# Substitutions in a nanobody against a four helix bundle protein

The target was a four helix bundle protein from the Terrabacteria group.

Target sequence: MSDFRKLEVWQLARRLVADLYVITEGWPRSERYGLASQIQRAGVSIAANVAEGSGRKADGDFRRFVDFALGSASEVECLLILAGDLNLSHTAELETGIEDVRRVRRMLIGLRRSL

Starting nanobody (numbered sequentially, not by an antibody scheme): QVQLQESGGGLVQSGGSLRLSCAASRNVLDFIAIGWYRQAPGNQRELVASIYINDTLKYVDSVKGRFTISRDIAENTVYLQMNSLNPEDTAVYYCKGFLIESAGFRDYWGKGTQVTVSS

In silico complex, binder last:
Amino acid sequence: MSDFRKLEVWQLARRLVADLYVITEGWPRSERYGLASQIQRAGVSIAANVAEGSGRKADGDFRRFVDFALGSASEVECLLILAGDLNLSHTAELETGIEDVRRVRRMLIGLRRSL
Amino acid sequence: QVQLQESGGGLVQSGGSLRLSCAASRNVLDFIAIGWYRQAPGNQRELVASIYINDTLKYVDSVKGRFTISRDIAENTVYLQMNSLNPEDTAVYYCKGFLIESAGFRDYWGKGTQVTVSS
């Protein structure tokens, strides 16, 4: 099995997940089971899909999981924008999260092209 | 498999100090975060403090300035230094870690360690 821990995009996705949890942990308790939970799950899905795809033998299978990860990255960005619209966090904190997910997306696109 | 083991609990006088240890069976940097939670009888388990892989520290308001979370990578251990303890801190303290594996997100909990603060 390939070691997904050696993939730079997986390591970056892990750091994004930490950022997303830090961003959403300060939100009102009423948002924990709504928007915060959705952002957290979408972030975890990025890393999980990369890890799952890296264990597949065929590049076509791996590419499909990278596409799932790309979808999750778009969801994270969308939900962070909504969090800003709802004034749930400081603008600077949300901008950092959005830039982080965009960096992860760029790396996923590069990985996809290499497959 | 992943194991987390707490130690350092016990009985302490009000105003005293304790240091809890959470020993991990794998590299503590494999976890997105490791945190301490506590549960008093009849209450829900609540977050006390967390340390993230990006070095962010989070504390519940009631312990800020009194408790310090830290990580020793060489010993694969996360510590909770608890100072100025009061009876309201009496609880079972649990270590929780979360990480991402190929099968997805996983939470791991220790068995807990009792902290009792006498007045």

Nothing was measured at the bench: all structures and effects on binding were model predictions.

## Trial 1

Two substitutions were made in the nanobody's CDR3 loop: F to M at position 98 and S to A at position 102. F98 had rested against target Y21, and S102 against target F4 and A51. The variant was a better predicted binder and became the working design.

M98 still met target Y21 and A102 kept target F4, although binder I100 lost contact with target V44. Flexible methionine or less polar alanine may have suited these hydrophobic partners better.

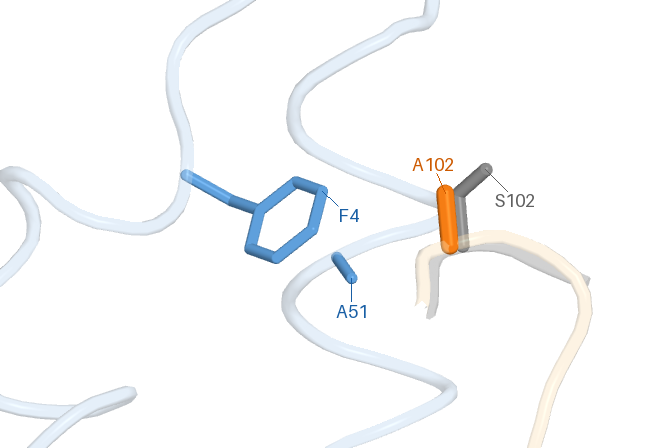
S to A at position 102, with the old side chain gray, the new one orange, and target F4 and A51 blue. The close-ups each come from a single predicted structure, whose polar contacts are dashed; the discussion ignores those that don't recur across predictions.

## Trial 2

D to G at position 55 was paired with I to V at position 100. D55, in CDR2, had no consistent partner, while I100 lay against target V17 and A47. The pair was predicted to bind far worse and was discarded.

The model could not place the variant reliably, leaving no contacts to explain the loss.

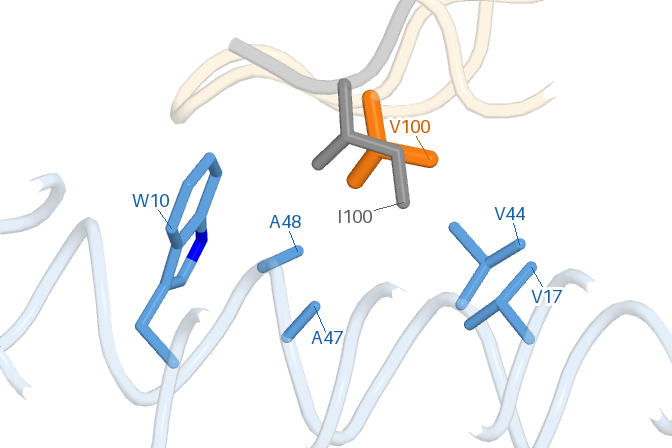
I to V at position 100, among target W10, V17, V44, A47 and A48.

## Trial 3

CDR1 received F to D at position 31 and I to M at position 32. F31 had grazed target R14, whereas I32 sat against target R14, V17 and A18. This variant greatly underperformed in silico and was dropped.

No dependable pose emerged. Losing either the aromatic ring or isoleucine's branched shape may have spoiled the loop's fit against the helix.

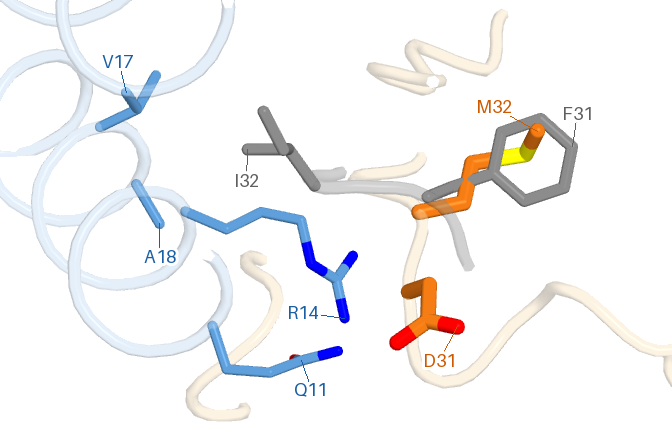
F to D at position 31 and I to M at position 32, overlaid on the earlier pose beside target Q11, R14, V17 and A18.

## Trial 4

In CDR2, Y to R at position 52 accompanied I to W at position 53. Y52 had covered target A18, Y21 and V22 and hydrogen-bonded to target E25; I53 leaned on target R14 and R15. By the model, the variant was much less likely to bind, and it was set aside.

Its placement was uncertain. Arginine may have replaced the flat ring poorly, or tryptophan may have crowded the helix.

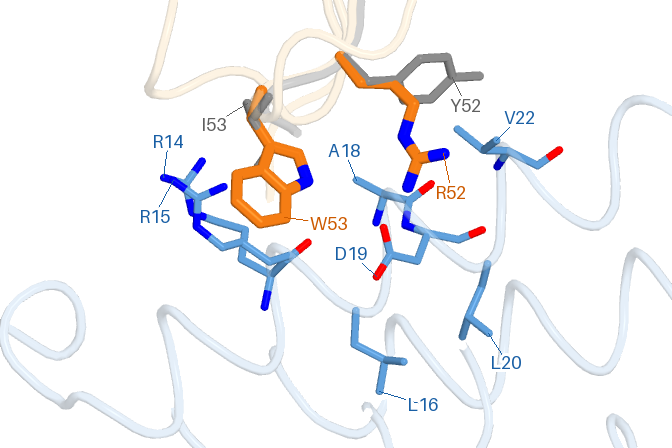
Y to R at position 52 and I to W at position 53, overlaid on the earlier pose near target R14, R15, A18, D19 and V22.

## Trial 5

This trial combined M to W at position 98 with I to L at position 100. M98 had touched target Y21, and I100 target V17 and A47. The result was a much poorer predicted binder, so neither substitution stayed.

No trustworthy complex was modelled. The large indole, leucine's different branching, or both may have kept CDR3 from seating.

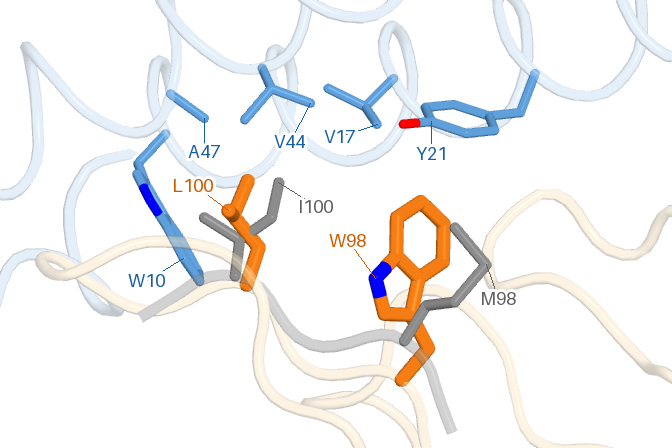
M to W at position 98 and I to L at position 100, with target W10, V17, Y21, V44 and A47.

## Trial 6

I to L at position 100 was tried with A to L at position 102, replacing the residues that met target V17 and A47, and target F4, respectively. Together they were predicted to destabilize the complex severely and were rejected.

The pose was unresolved. Leucine at position 100 was common to this loss and the previous one, which made it suspect without isolating it.

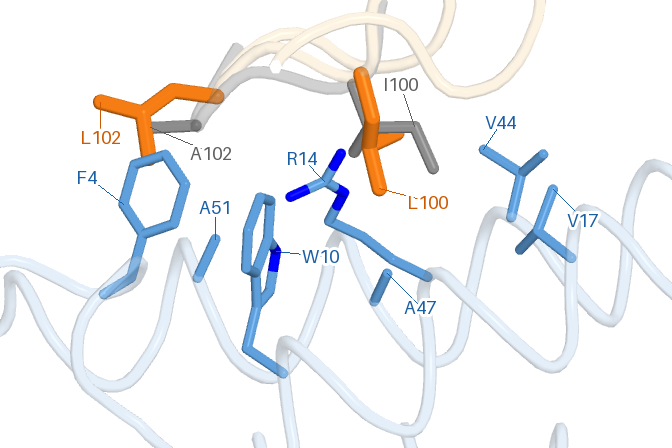
I to L at position 100 and A to L at position 102, near target F4, V17, V44, A47 and A51.

## Trial 7

L to W at position 29 came with Y to V at position 52. In CDR1, the L29 backbone had hydrogen-bonded to target R14, while Y52 spanned target A18, Y21, V22 and E25. The variant was predicted to bind much worse, and the working design stood.

No reliable contacts could be read. Valine, short and lacking a hydroxyl, probably could not cover the same stretch of helix, though tryptophan may also have contributed.

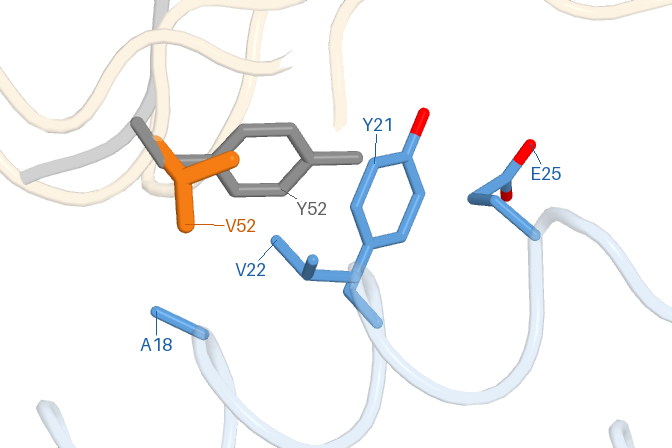
Y to V at position 52, facing target A18, Y21, V22 and E25.

## Trial 8

The substitutions were F to L at position 31 and I to N at position 53. F31 had brushed target R14, and I53 lay along target R14 and R15. In silico the pair underperformed by a wide margin, and it was not kept.

The model settled on no convincing arrangement. Arginine's hydrocarbon stem offers a packing surface, which polar asparagine may have used less well than isoleucine.

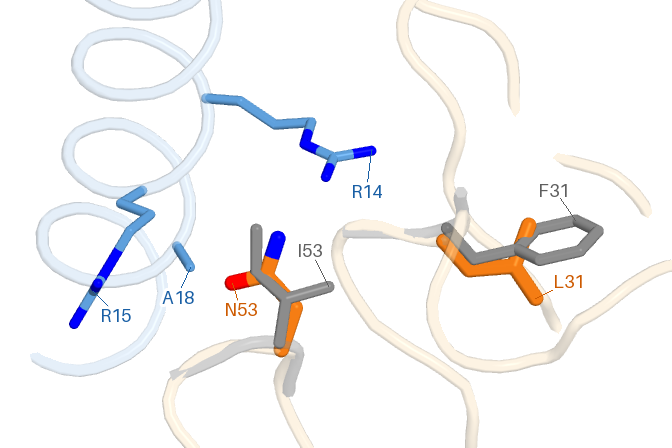
F to L at position 31 and I to N at position 53, beside target R14, R15 and A18.

## Trial 9

R to W at position 26 was joined by Y to L at position 52. R26, in CDR1, had sat near the like-charged target R5; Y52 held target A18, Y21, V22 and E25. A far poorer predicted binder resulted and was discarded.

Its pose was unreliable. Any relief of charge repulsion may have been outweighed by losing tyrosine's ring and hydrogen bond.

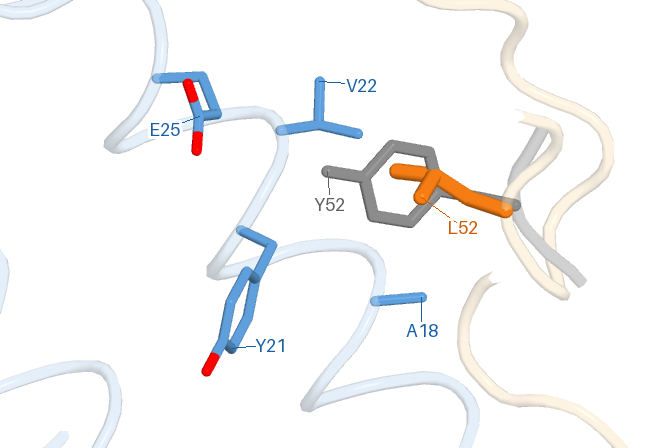
Y to L at position 52, opposite target A18, Y21, V22 and E25.

## Trial 10

Two aromatic residues entered: L to Y at position 29 and A to F at position 102. L29 had bonded to target R14 through its backbone, and A102 touched target F4. The model rated the variant less likely to bind, and it was dropped.

Y29 preserved the backbone bond. F102 met target A51 instead of F4, and binder I32 lost target R14, suggesting that the added bulk shifted the nanobody.

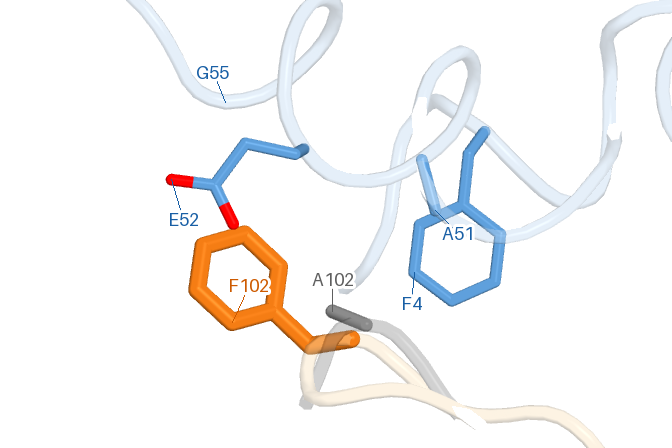
A to F at position 102, with target F4, A51, E52 and G55.

## Trial 11

F to Y at position 31 was combined with A to W at position 102. F31 had skimmed target R14, while A102 rested on target F4. This combination was predicted to bind worse and was not adopted.

Y31 and W102 kept those same partners, so the contacts did not explain the decline.

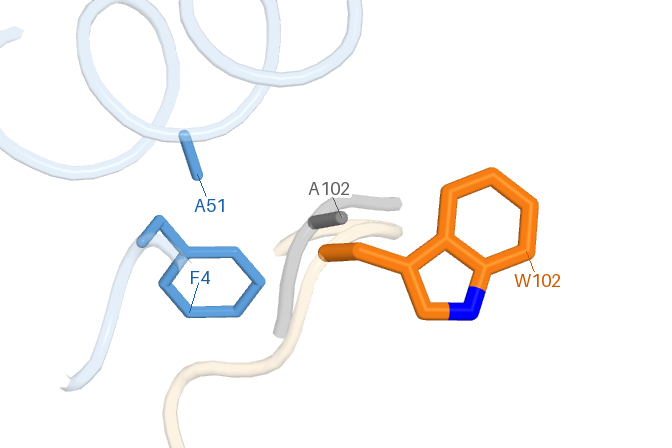
A to W at position 102, beside target F4 and A51.

## Trial 12

L to G at position 29 accompanied Y to F at position 52. The L29 backbone had engaged target R14; Y52 lay over target A18, Y21 and V22 and bonded to target E25. The substitutions were predicted to destabilize the complex greatly, and neither was retained.

No credible pose remained. Phenylalanine lacks only tyrosine's hydroxyl, so the bond to target E25 may have mattered, but glycine could also have loosened CDR1.

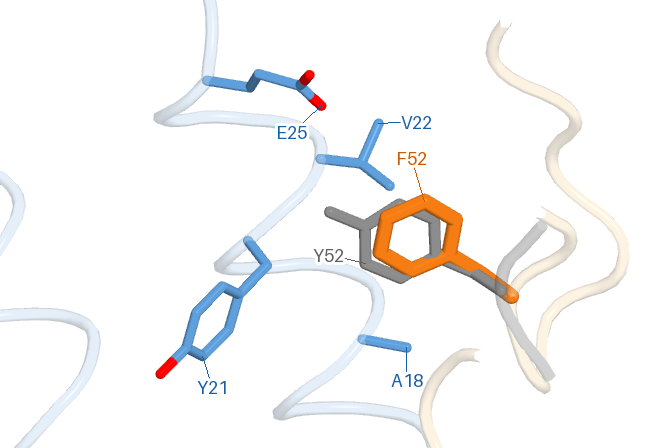
Y to F at position 52, with target A18, Y21, V22 and E25.

## Trial 13

D to E at position 30 was paired with A to Y at position 102. D30 had made a backbone hydrogen bond to target R14, and A102 contacted target F4. The variant underperformed in silico, leaving the working design unchanged.

E30 kept its bond and added a salt bridge to target R5, while Y102 reached target F4 and A51. However, binder I32 lost target V17 and binder I53 lost target R14. Gains at the rim may not have repaid weaker central packing.

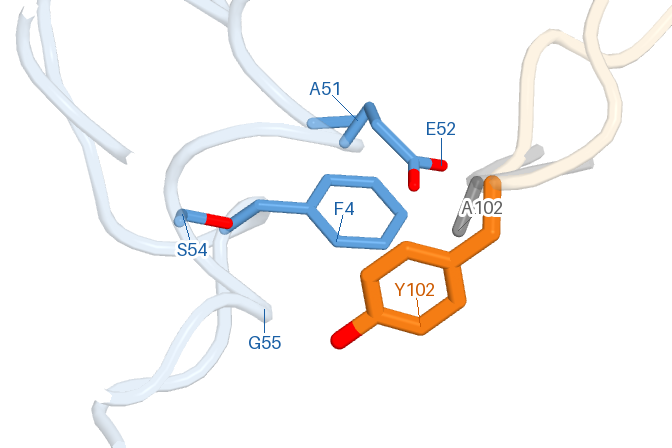
A to Y at position 102, near target F4, A51, E52, S54 and G55.

## Trial 14

CDR3 received I to V at position 100 and F to E at position 105. I100 had touched target V17 and A47, and F105 target V44. Predicted to bind better, this variant became the working design.

V100 met target V44 and A47, while E105 kept target V44 and hydrogen-bonded to target Y21. Binder A102 gained target E52, and binder I32 lost target V17. Since the same valine had fared badly in trial 2, the new hydrogen bond was a plausible contributor, though it was not isolated.

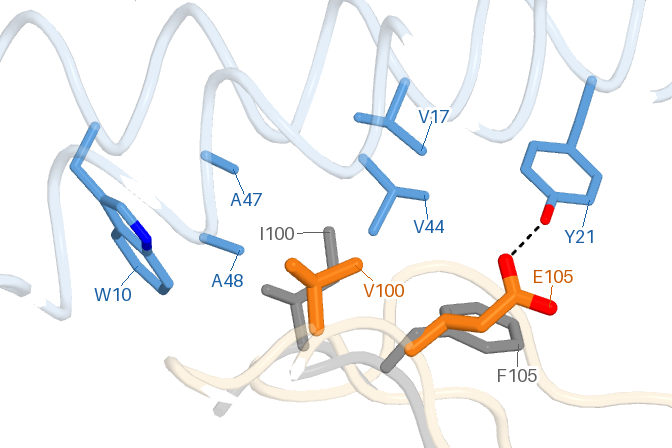
I to V at position 100 and F to E at position 105, among target V17, Y21, V44 and A47.

## Trial 15

G to D at position 104 came with a reversal, E to F at position 105. G104 had grazed target V44 and A48; E105 touched target V44 and bonded to target Y21. The variant was far less likely to bind, by the model, and was rejected.

D104 found no consistent partner, F105 kept only target V44, and binder A102 lost target A51 and E52. The missing hydrogen bond probably mattered, although replacing glycine may also have bent the loop.

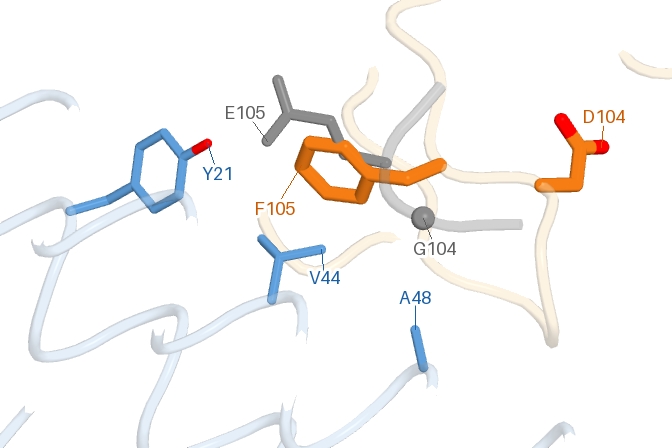
G to D at position 104 and E to F at position 105, with target Y21, V44 and A48.

## Trial 16

Two CDR3 residues were shortened: E to D at position 101 and A to G at position 103. E101 had lightly touched target A48, and A103 had no lasting contact. The pair was predicted to stabilize the complex and entered the working design.

D101 only brushed target F4, A48 and A51, G103 remained without a steady partner, and binder I32 regained target V17. Direct contacts explained little; the loop may simply have settled more easily.

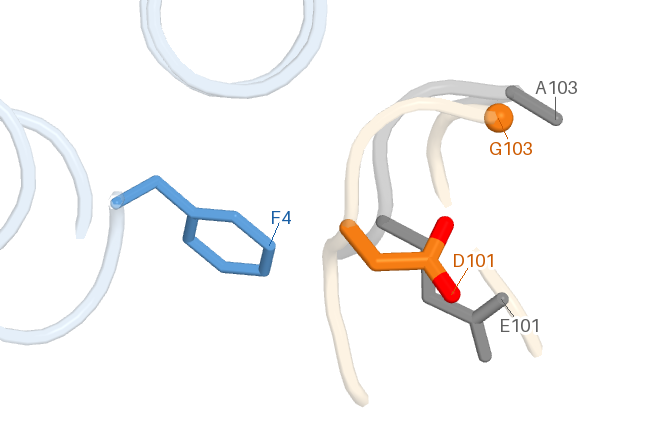
E to D at position 101 and A to G at position 103, with target F4.

## Trial 17

R to W at position 26 was tried with A to F at position 102. R26 had lain near target R5, and A102 now sat against target A51 and E52. The variant proved a poorer predicted binder and was set aside.

W26 removed the like-charge pairing but found no stable contact, and F102 merely kept alanine's partners. Both rings apparently added bulk without useful packing.

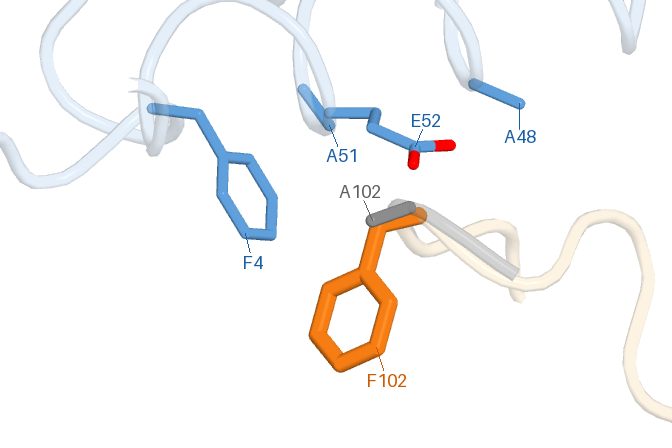
A to F at position 102, beside target F4, A48, A51 and E52.

## Trial 18

D to G at position 55 was combined with A to R at position 102. D55 had no regular partner, while A102 touched target A51 and E52. The pair underperformed in silico and was not carried forward.

Binder G55 stayed unengaged. R102 lay against target F4, A51 and E52 and hydrogen-bonded to the target A51 backbone, and binder V100 gained target A48. These added contacts did not account for the result; confining a long charged side chain, or loosening CDR2, may have cost more than they returned.

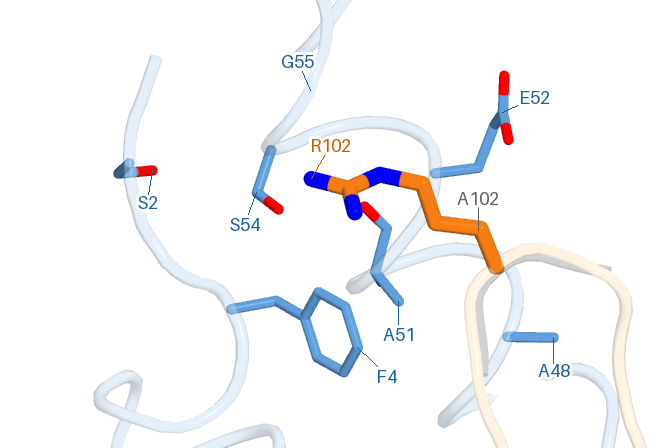
A to R at position 102, near target F4, A48, A51 and E52.

## The final design and what the predictions favored

The best design was that of trial 16, a far better predicted binder than the start, with an interface modelled at moderate confidence. It carried M98, V100, D101, A102, G103 and E105, all in CDR3.

Final sequence: QVQLQESGGGLVQSGGSLRLSCAASRNVLDFIAIGWYRQAPGNQRELVASIYINDTLKYVDSVKGRFTISRDIAENTVYLQMNSLNPEDTAVYYCKGMLVDAGGERDYWGKGTQVTVSS

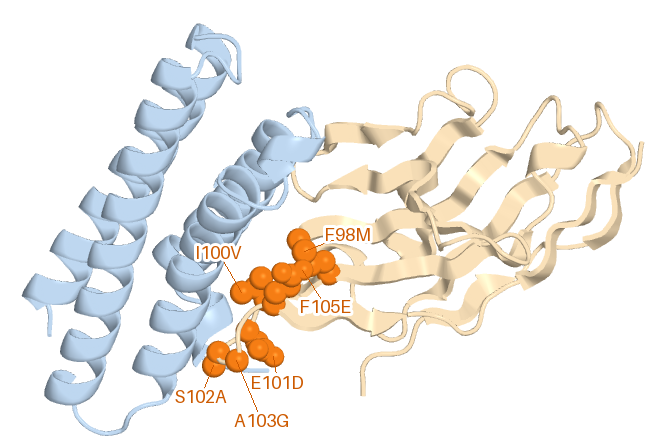
The final complex, with the target pale blue, the nanobody pale orange, and side chains that differ from the start as orange spheres.

Because substitutions always came in pairs, preferences at single positions remained inferences. In CDR1 and CDR2, the predictions favored preserving the original grip. That meant tyrosine at position 52, its ring on target A18, Y21 and V22 and its hydroxyl available to target E25, and branched hydrophobic residues at positions 32 and 53 against target R14, R15, V17 and A18. Backbone bonds from positions 29 and 30 to target R14, a bond from binder N54 to target D19, and binder T56 and K58 against target V22 completed it.

In CDR3, the predictions favored modest side chains: methionine at position 98 against target Y21, valine at position 100 against target V44 together with glutamate at position 105 bonding to target Y21, and small residues from positions 101 to 104. They disfavored every pair that replaced binder Y52, F31, I32 or I53, put leucine at position 100, or added bulk at position 102, even when that bulk brought new contacts.